# A two-helix minibinder against an NTF2 family protein

The target is a nuclear transport factor 2 (NTF2) family protein from Sandaracinus amylolyticus, or possibly one domain of it. All structures and outcomes described here are computed predictions, not measurements.

Target sequence: MADSSNRWSAAGGISIGMHTNDPRRALVTEAFARAAEGDFERFFAMMSDDCRWTISGTSRFSRSFATKPVILEQLIAPLRSRIEGAMRIAASRVIADGELVVVEARGDNVTKKGARYDNQYCFVMRFEGERVAEITEYVDTALVDRVFG

The site is mostly helical. One part includes the target's Phe40, Glu41 and Phe44. The other runs from Lys68 to Ser81, with the nonpolar Pro69, Leu72, Ile76, Ala77 and Pro78 set among charged residues such as Glu73 and Arg80.

The starting binder has 68 residues: DSDSDSESDSDKKWNRAWKEFKKVLKEMRKQQKKIKANGGDPAKSPKSVRKLAVLFPKYMALASILIS

The two are predicted to dock like this:
């Protein structure tokens, strides 16, 4: 069973210990640059097949999703289906420390029903090697429930 | 207001891909469950392995549409 997610990881497999130039920080920064334009291909490609994504809190959508196909089917696509056009999320700060990359981001979206959905995000992404094994998403859950509730 | 009834051509393509993606995943899970029922050895479930070989390229193509 073929998976082409590794084709661009060869250049990023070496850590040189420079904090501002951490290869994982660069990878995540580029993924979010594309996500700001509505293109999540690089974001999805950097996730491991057994990645776990947790939306923290107690909103109606707060739970854990595991594996990559389940995340796409049960989290990414359902949310995208409610947004007018492509979903856009832009990073404002990306911080790398060890195997963690933390992203502060903001959405710029309108739902198909016409409501603004400009959530504010903190993504804590834990790498195992060159791939993200775990994503914990902190988000304005009051906005989630007001818009989608 | 229209309740967002007006869909662009790209939205229609996306929605069709999502409907098909759910069907493909359901079929893939069915075959994976059959392999597990035979002890988890793909060599003992050749029909399911052949079905997955057809389904996996469809999954990848649909996933690419859904995340773009």
């Amino acid at each position: 069973m073929a998976d082409s997610s590794n084709r661009w990881s060869a250049a990023g497999g070496i850590s040189i210990g420079m904090h501002t130039n951490d290869p994982r920080r660069a990878l995540v920064t580029e993924a979010f640059a594309r996500a700001a334009e509505g293109d999540f291909e690089r974001f999805f490609a950097m996730m491991s097949d057994d990645c776990r994504w947790t939306i923290s809190g107690t909103s109606r959508f707060s739970r854990s999703f595991a594996t990559k196909p389940v995340i796409l089917e049960q989290l990414i696509a359902p949310l995208r289906s409610r947004i007018e056009g492509a979903m856009r999320i832009a990073a404002s700060r990306v911080i790398a420390d060890g195997e963690l990359v933390v992203v502060e981001a903001r959405g710029d979206n309108v739902t198909k029903k016409g409501a603004r959905y400009d959530n504010q995000y903190c993504f804590v992404m834990r790498f195992e090697g060159e791939r993200v094994a775990e994503i914990t998403e902190y988000v304005d859950t009051a906005l989630v429930d007001r818009v989608f509730g | 207001d229209s309740d967002s009834d007006s869909e662009s051509d790209s939205d229609k393509k996306w929605n069709r891909a999502w409907k098909e993606f759910k069907k493909v995943l359901k079929e893939m899970r069915k075959q994976q469950k059959k392999i597990k029922a035979n002890g988890g050895d793909p060599a003992k479930s050749p029909k399911s392995v052949r079905k997955l070989a057809v389904l996996f390229p469809k999954y990848m193509a649909l996933a690419s549409i859904l995340i773009s």

Its first helix lies along the target from Pro69 to Ser81, while its second touches Pro69, Leu72 and the Phe40 region. Each step makes one change to the binder and is compared with the template, the best design up to that point.

## Helix 1 beside Glu73 and Pro78

The first step, Trp18Phe, is favored by the calculation and becomes the template. The tryptophan in helix 1 rested on the target's Ala77, Pro78 and Ser81. Phenylalanine keeps the first two and trades Ser81 for Glu73, suggesting that a smaller nonpolar ring settles more easily here. The binder's Lys22 also comes against Glu73, and the backbone of its Ser68 gains a hydrogen bond to the target's Arg80.

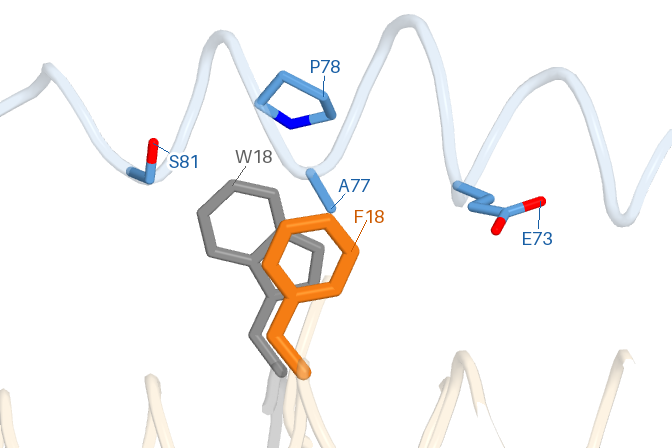
Trp18Phe beside target Glu73, Ala77, Pro78 and Ser81, with the old side chain gray, the new one orange and the target's residues blue. Each close-up shows one of several predicted models, with close polar atoms joined by dashes; the text counts only contacts that most of the models share.

Lys22Glu, one turn along, gives a poorer predicted binder and is set aside. Lysine lay against the target's Glu73, whereas glutamate brings a second negative charge close to it. Repulsion is the likely cost.

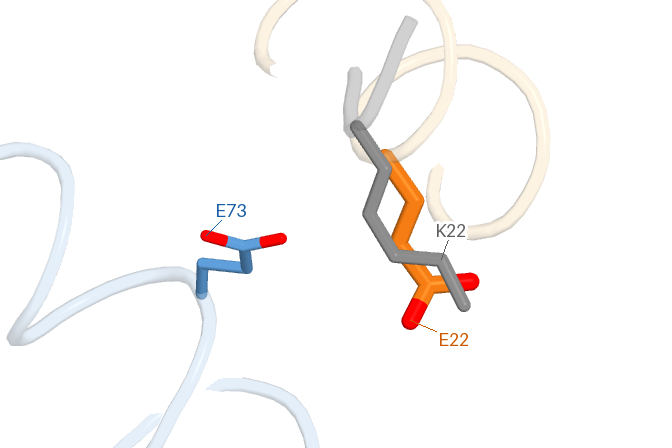
Lys22Glu near target Glu73.

## The tip of helix 2 and the Ala77 surface

With Ile67Val, near the end of helix 2, the modelled interface improves, and the change is carried forward. Both side chains contact the target's Phe40, Glu41, Phe44 and Leu72. Isoleucine made a backbone-to-backbone hydrogen bond with Phe40, and valine adds another with Glu41, although the binder's Ser68 loses its bond to Arg80. Removing one carbon may let the main chain approach more closely.

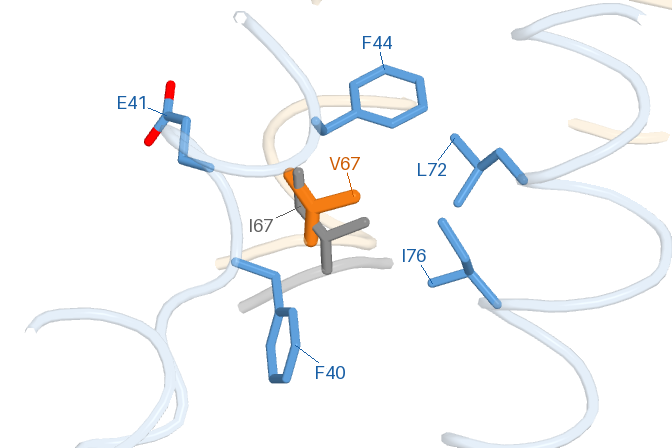
Ile67Val among target Phe40, Glu41, Phe44, Leu72 and Ile76.

Phe18Tyr is disfavored by the calculation, so phenylalanine stays. The ring still covers the target's Ala77 and Pro78, and the new hydroxyl bonds to the backbone of Glu73, but the binder's Val67 loses touch with Leu72. An added hydrogen bond may not repay the cost of stripping water from a polar group.

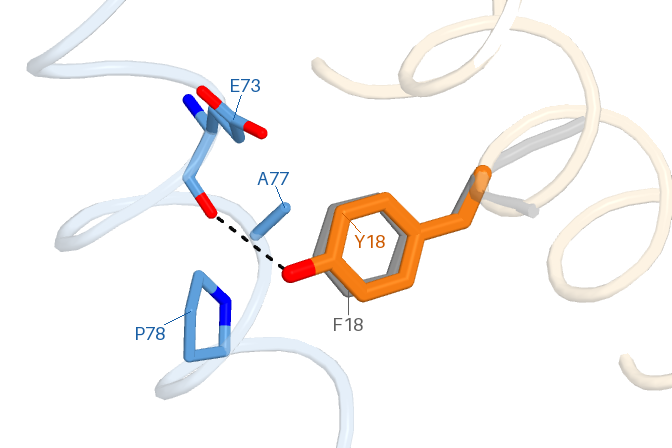
Phe18Tyr beside target Glu73, Ala77 and Pro78.

After Leu66Val, predicted binding is much weaker, and the template is unchanged. Leucine reached from helix 2 to the target's Leu72. The shorter valine meets Ala77 instead, and the neighboring Val67 loses its backbone bond with Glu41. Branching close to the main chain may unsettle this end of the helix.

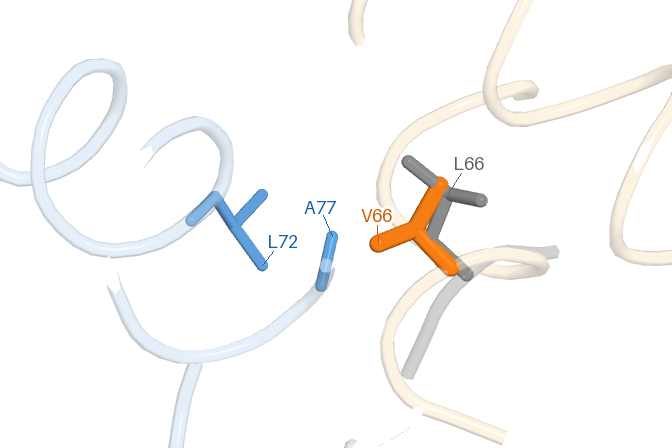
Leu66Val with target Leu72 and Ala77.

## Along helix 1, from Ser81 to Pro69

Trp14Gln is predicted to be severely damaging and is dropped. Tryptophan spread across the target's Ala77, Arg80 and Ser81, while glutamine only grazes Arg80. In helix 2, Ser68 regains its bond to Arg80, but Leu66 and Val67 both leave Leu72 and the backbone bond with Glu41 disappears. The broad ring seems to help seat the whole binder.

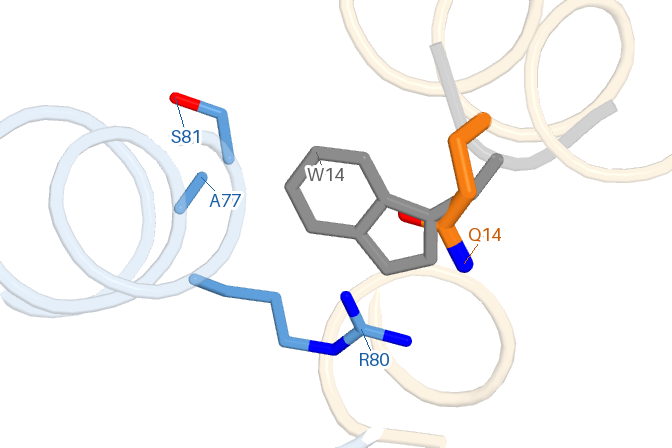
Trp14Gln beside target Ala77, Arg80 and Ser81.

Arg29His is predicted to be tolerated, with no clear gain, so the template keeps arginine. The salt bridge to the target's Glu73 gives way to a faint contact with Val70. Charge pairs at the edge of an interface compete with water, which may be why this one appears dispensable.

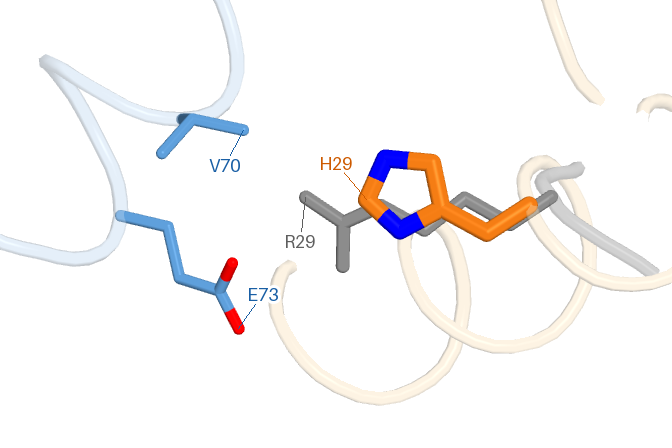
Arg29His near target Val70 and Glu73.

Leu25Asp makes a far poorer predicted binder and is not kept. Leucine lay against the target's Pro69 and Glu73. Aspartate gives up that packing and sets its charge near Glu73, while the binder's Val67 parts from Leu72. Lost nonpolar contact and repulsion probably both contribute.

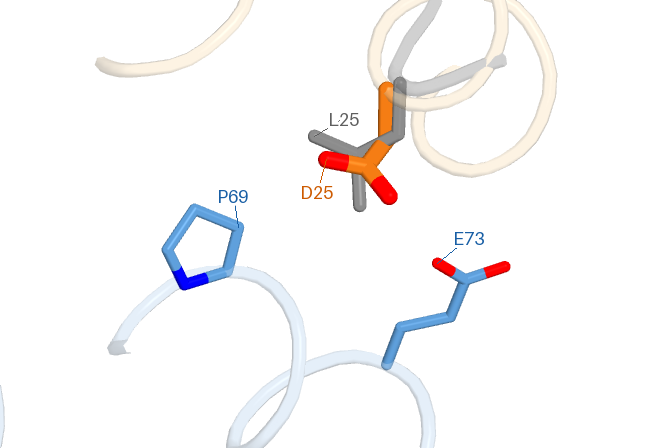
Leu25Asp beside target Pro69 and Glu73.

With Trp14Ile, the modelled interface deteriorates sharply, and tryptophan remains. Of the target's Ala77, Arg80 and Ser81, isoleucine holds only Arg80. Elsewhere in the binder, Leu66 gains Ala77, Ser68 bonds to Arg80 and Val67 loses Leu72. Since both polar and aliphatic replacements fare badly, position 14 seems to need the breadth of the ring as well as hydrophobicity.

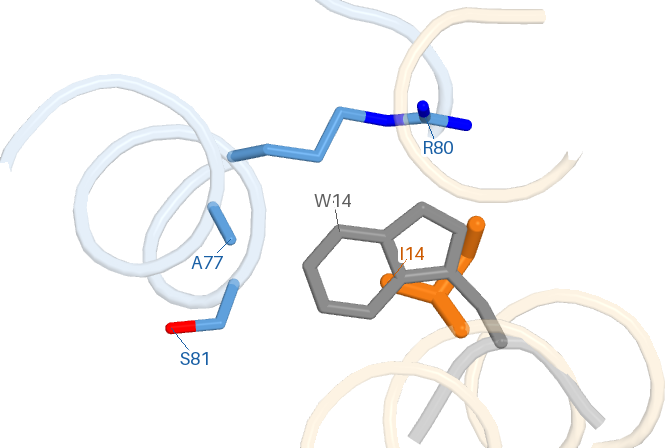
Trp14Ile beside target Ala77, Arg80 and Ser81.

## Against the prolines and Phe40

Tyr59Glu is strongly disfavored by the calculation and is discarded. The tyrosine in helix 2 rested on the target's Pro69, a familiar pairing of aromatic and proline rings. The variant cannot be placed on the target with confidence, so its contacts are unknown, but a carboxylate is plausibly a poor substitute on that nonpolar surface.

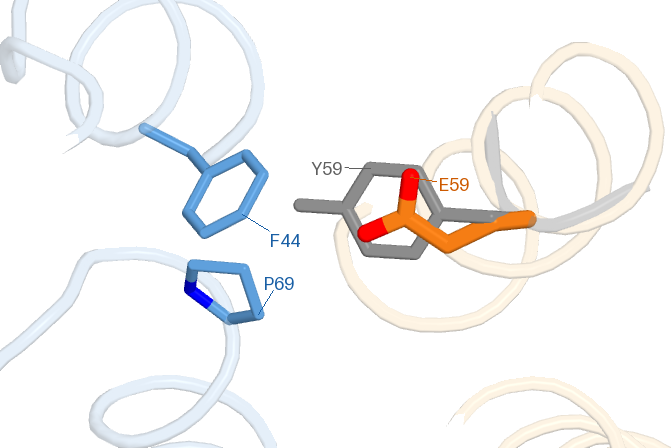
Tyr59Glu, laid onto the earlier design's pose, with target Phe44 and Pro69.

Predicted binding is also much weaker for Phe18Met, which leaves the template as it was. Phenylalanine covered the target's Ala77 and Pro78, and methionine touches only Ala77. All three aromatic residues tried here reach Pro78, so a flat ring probably suits that proline better than a flexible chain does.

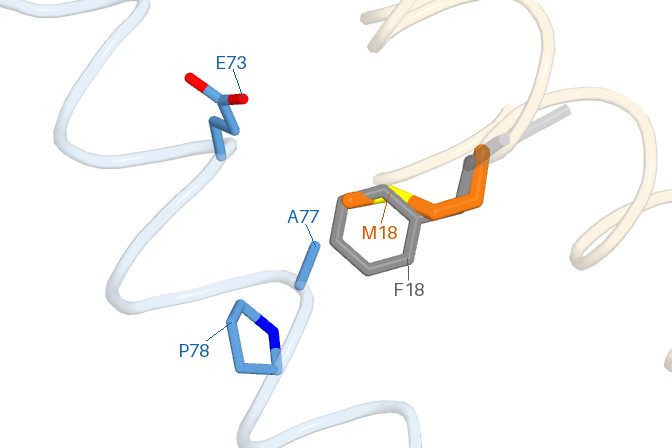
Phe18Met beside target Glu73, Ala77 and Pro78.

Val67Thr leaves the modelled interface about as good as before, and valine is retained. Threonine preserves the backbone bonds with the target's Phe40 and Glu41 and the packing against Phe40, Phe44 and Leu72, losing only the packing against Glu41. The two residues have nearly the same shape, which seems to matter more here than polarity.

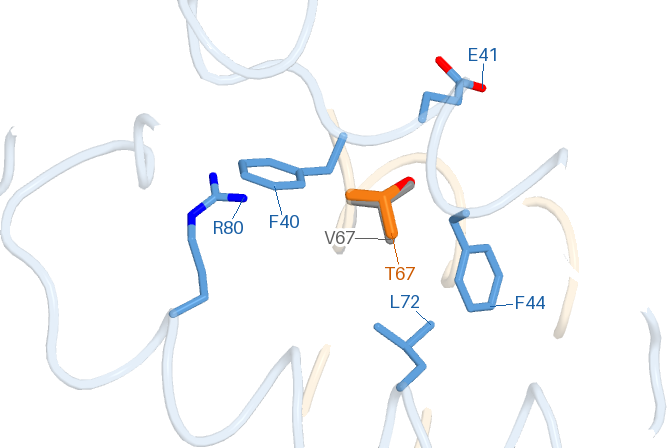
Val67Thr among target Phe40, Glu41, Phe44, Leu72 and Arg80.

## Around Leu72 and Glu73

Leu66Met is predicted to be highly damaging and is not adopted. Methionine still reaches the target's Leu72, but the binder's Val67 loses both its own contact with Leu72 and its backbone bond with Glu41. That bond also vanished with Leu66Val, so leucine's particular shape may hold its neighbor in position.

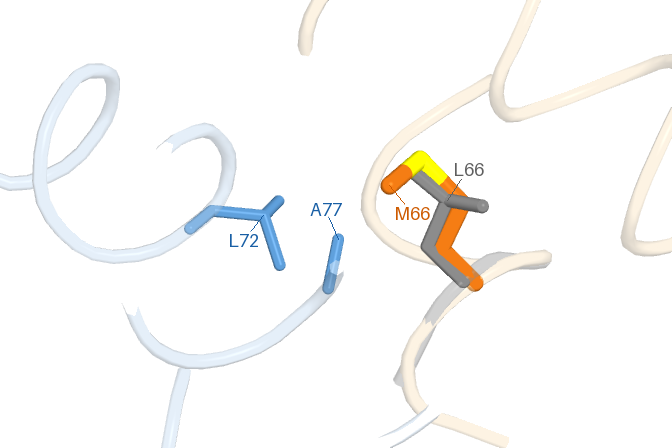
Leu66Met with target Leu72 and Ala77.

Lys22Glu, now made on the template carrying Val67, is again a poorer predicted binder, and lysine stays. As before, a contact with the target's Glu73 is replaced by two acids in close company, consistent with repulsion.

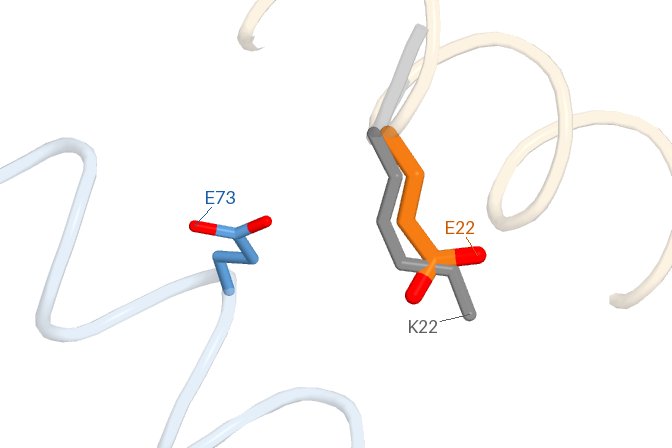
Lys22Glu next to target Glu73.

Phe21Leu, in helix 1, is predicted to be advantageous and becomes the template. Leucine touches the target's Leu72 and Glu73 just as phenylalanine did, so the contacts do not explain the gain. The binder's Val67 even loses Leu72, which suggests that this contact, also lost in several disfavored variants, is not essential.

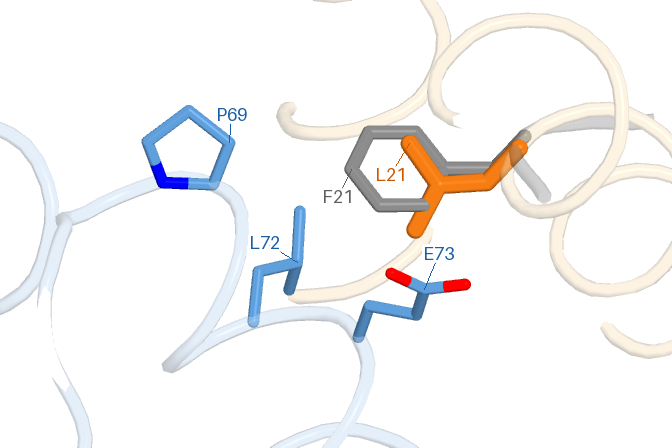
Phe21Leu beside target Pro69, Leu72 and Glu73.

Leu66His is heavily disfavored by the calculation, and leucine is kept. The contact with the target's Leu72 has no known counterpart in the variant, whose position on the target is uncertain. A rigid, polar ring probably fits poorly where even other nonpolar side chains fall short.

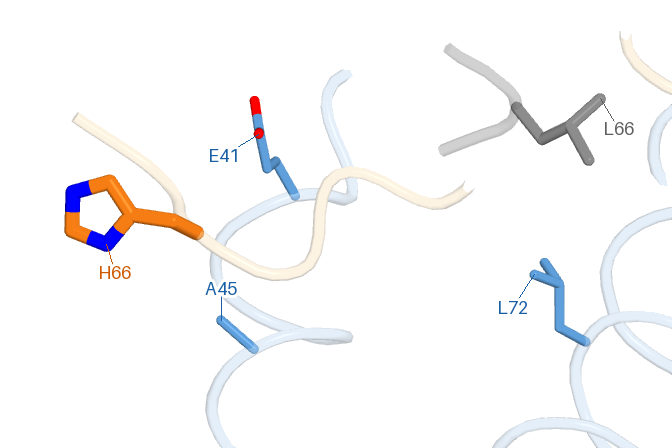
Leu66His, laid onto the earlier design's pose, with target Glu41, Ala45 and Leu72.

## The assembled interface

The best design overall combines Trp18Phe, Ile67Val and Phe21Leu: DSDSDSESDSDKKWNRAFKELKKVLKEMRKQQKKIKANGGDPAKSPKSVRKLAVLFPKYMALASILVS

It is a far better predicted binder than the starting design, and its interface is modelled with confidence. Alongside the contacts it retains, its Ala63 lies against the target's Phe44 and its Ser64 forms a hydrogen bond with Glu41.

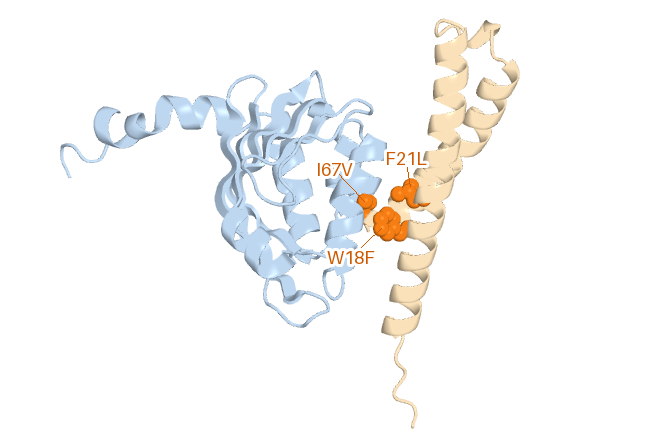
The whole final complex, with the target pale blue, the binder pale orange and the side chains that differ from the start as orange spheres.

The predictions favor a binder that covers the target's surface from Pro69 to Ser81 with closely fitted, largely nonpolar side chains. In helix 1, that means tryptophan at position 14 across Ala77, Arg80 and Ser81, phenylalanine at 18 on Pro78, and leucines at 21 and 25 against Leu72 and Pro69 respectively. In helix 2, they favor tyrosine at 59 on Pro69, leucine at 66 on Leu72, and a small branched residue at 67, valine or threonine, with its backbone bonded to Phe40 and Glu41.

The salt bridge from position 29 appears optional. The calculations argue against acids at binder positions 22 and 25 near the target's Glu73, against replacing the rings at 14, 18 or 59 with open chains, and against every substitute tried for Leu66. Modest trimming is favored at 18, 21 and 67, where the smaller side chain stays nonpolar and keeps most of its partners.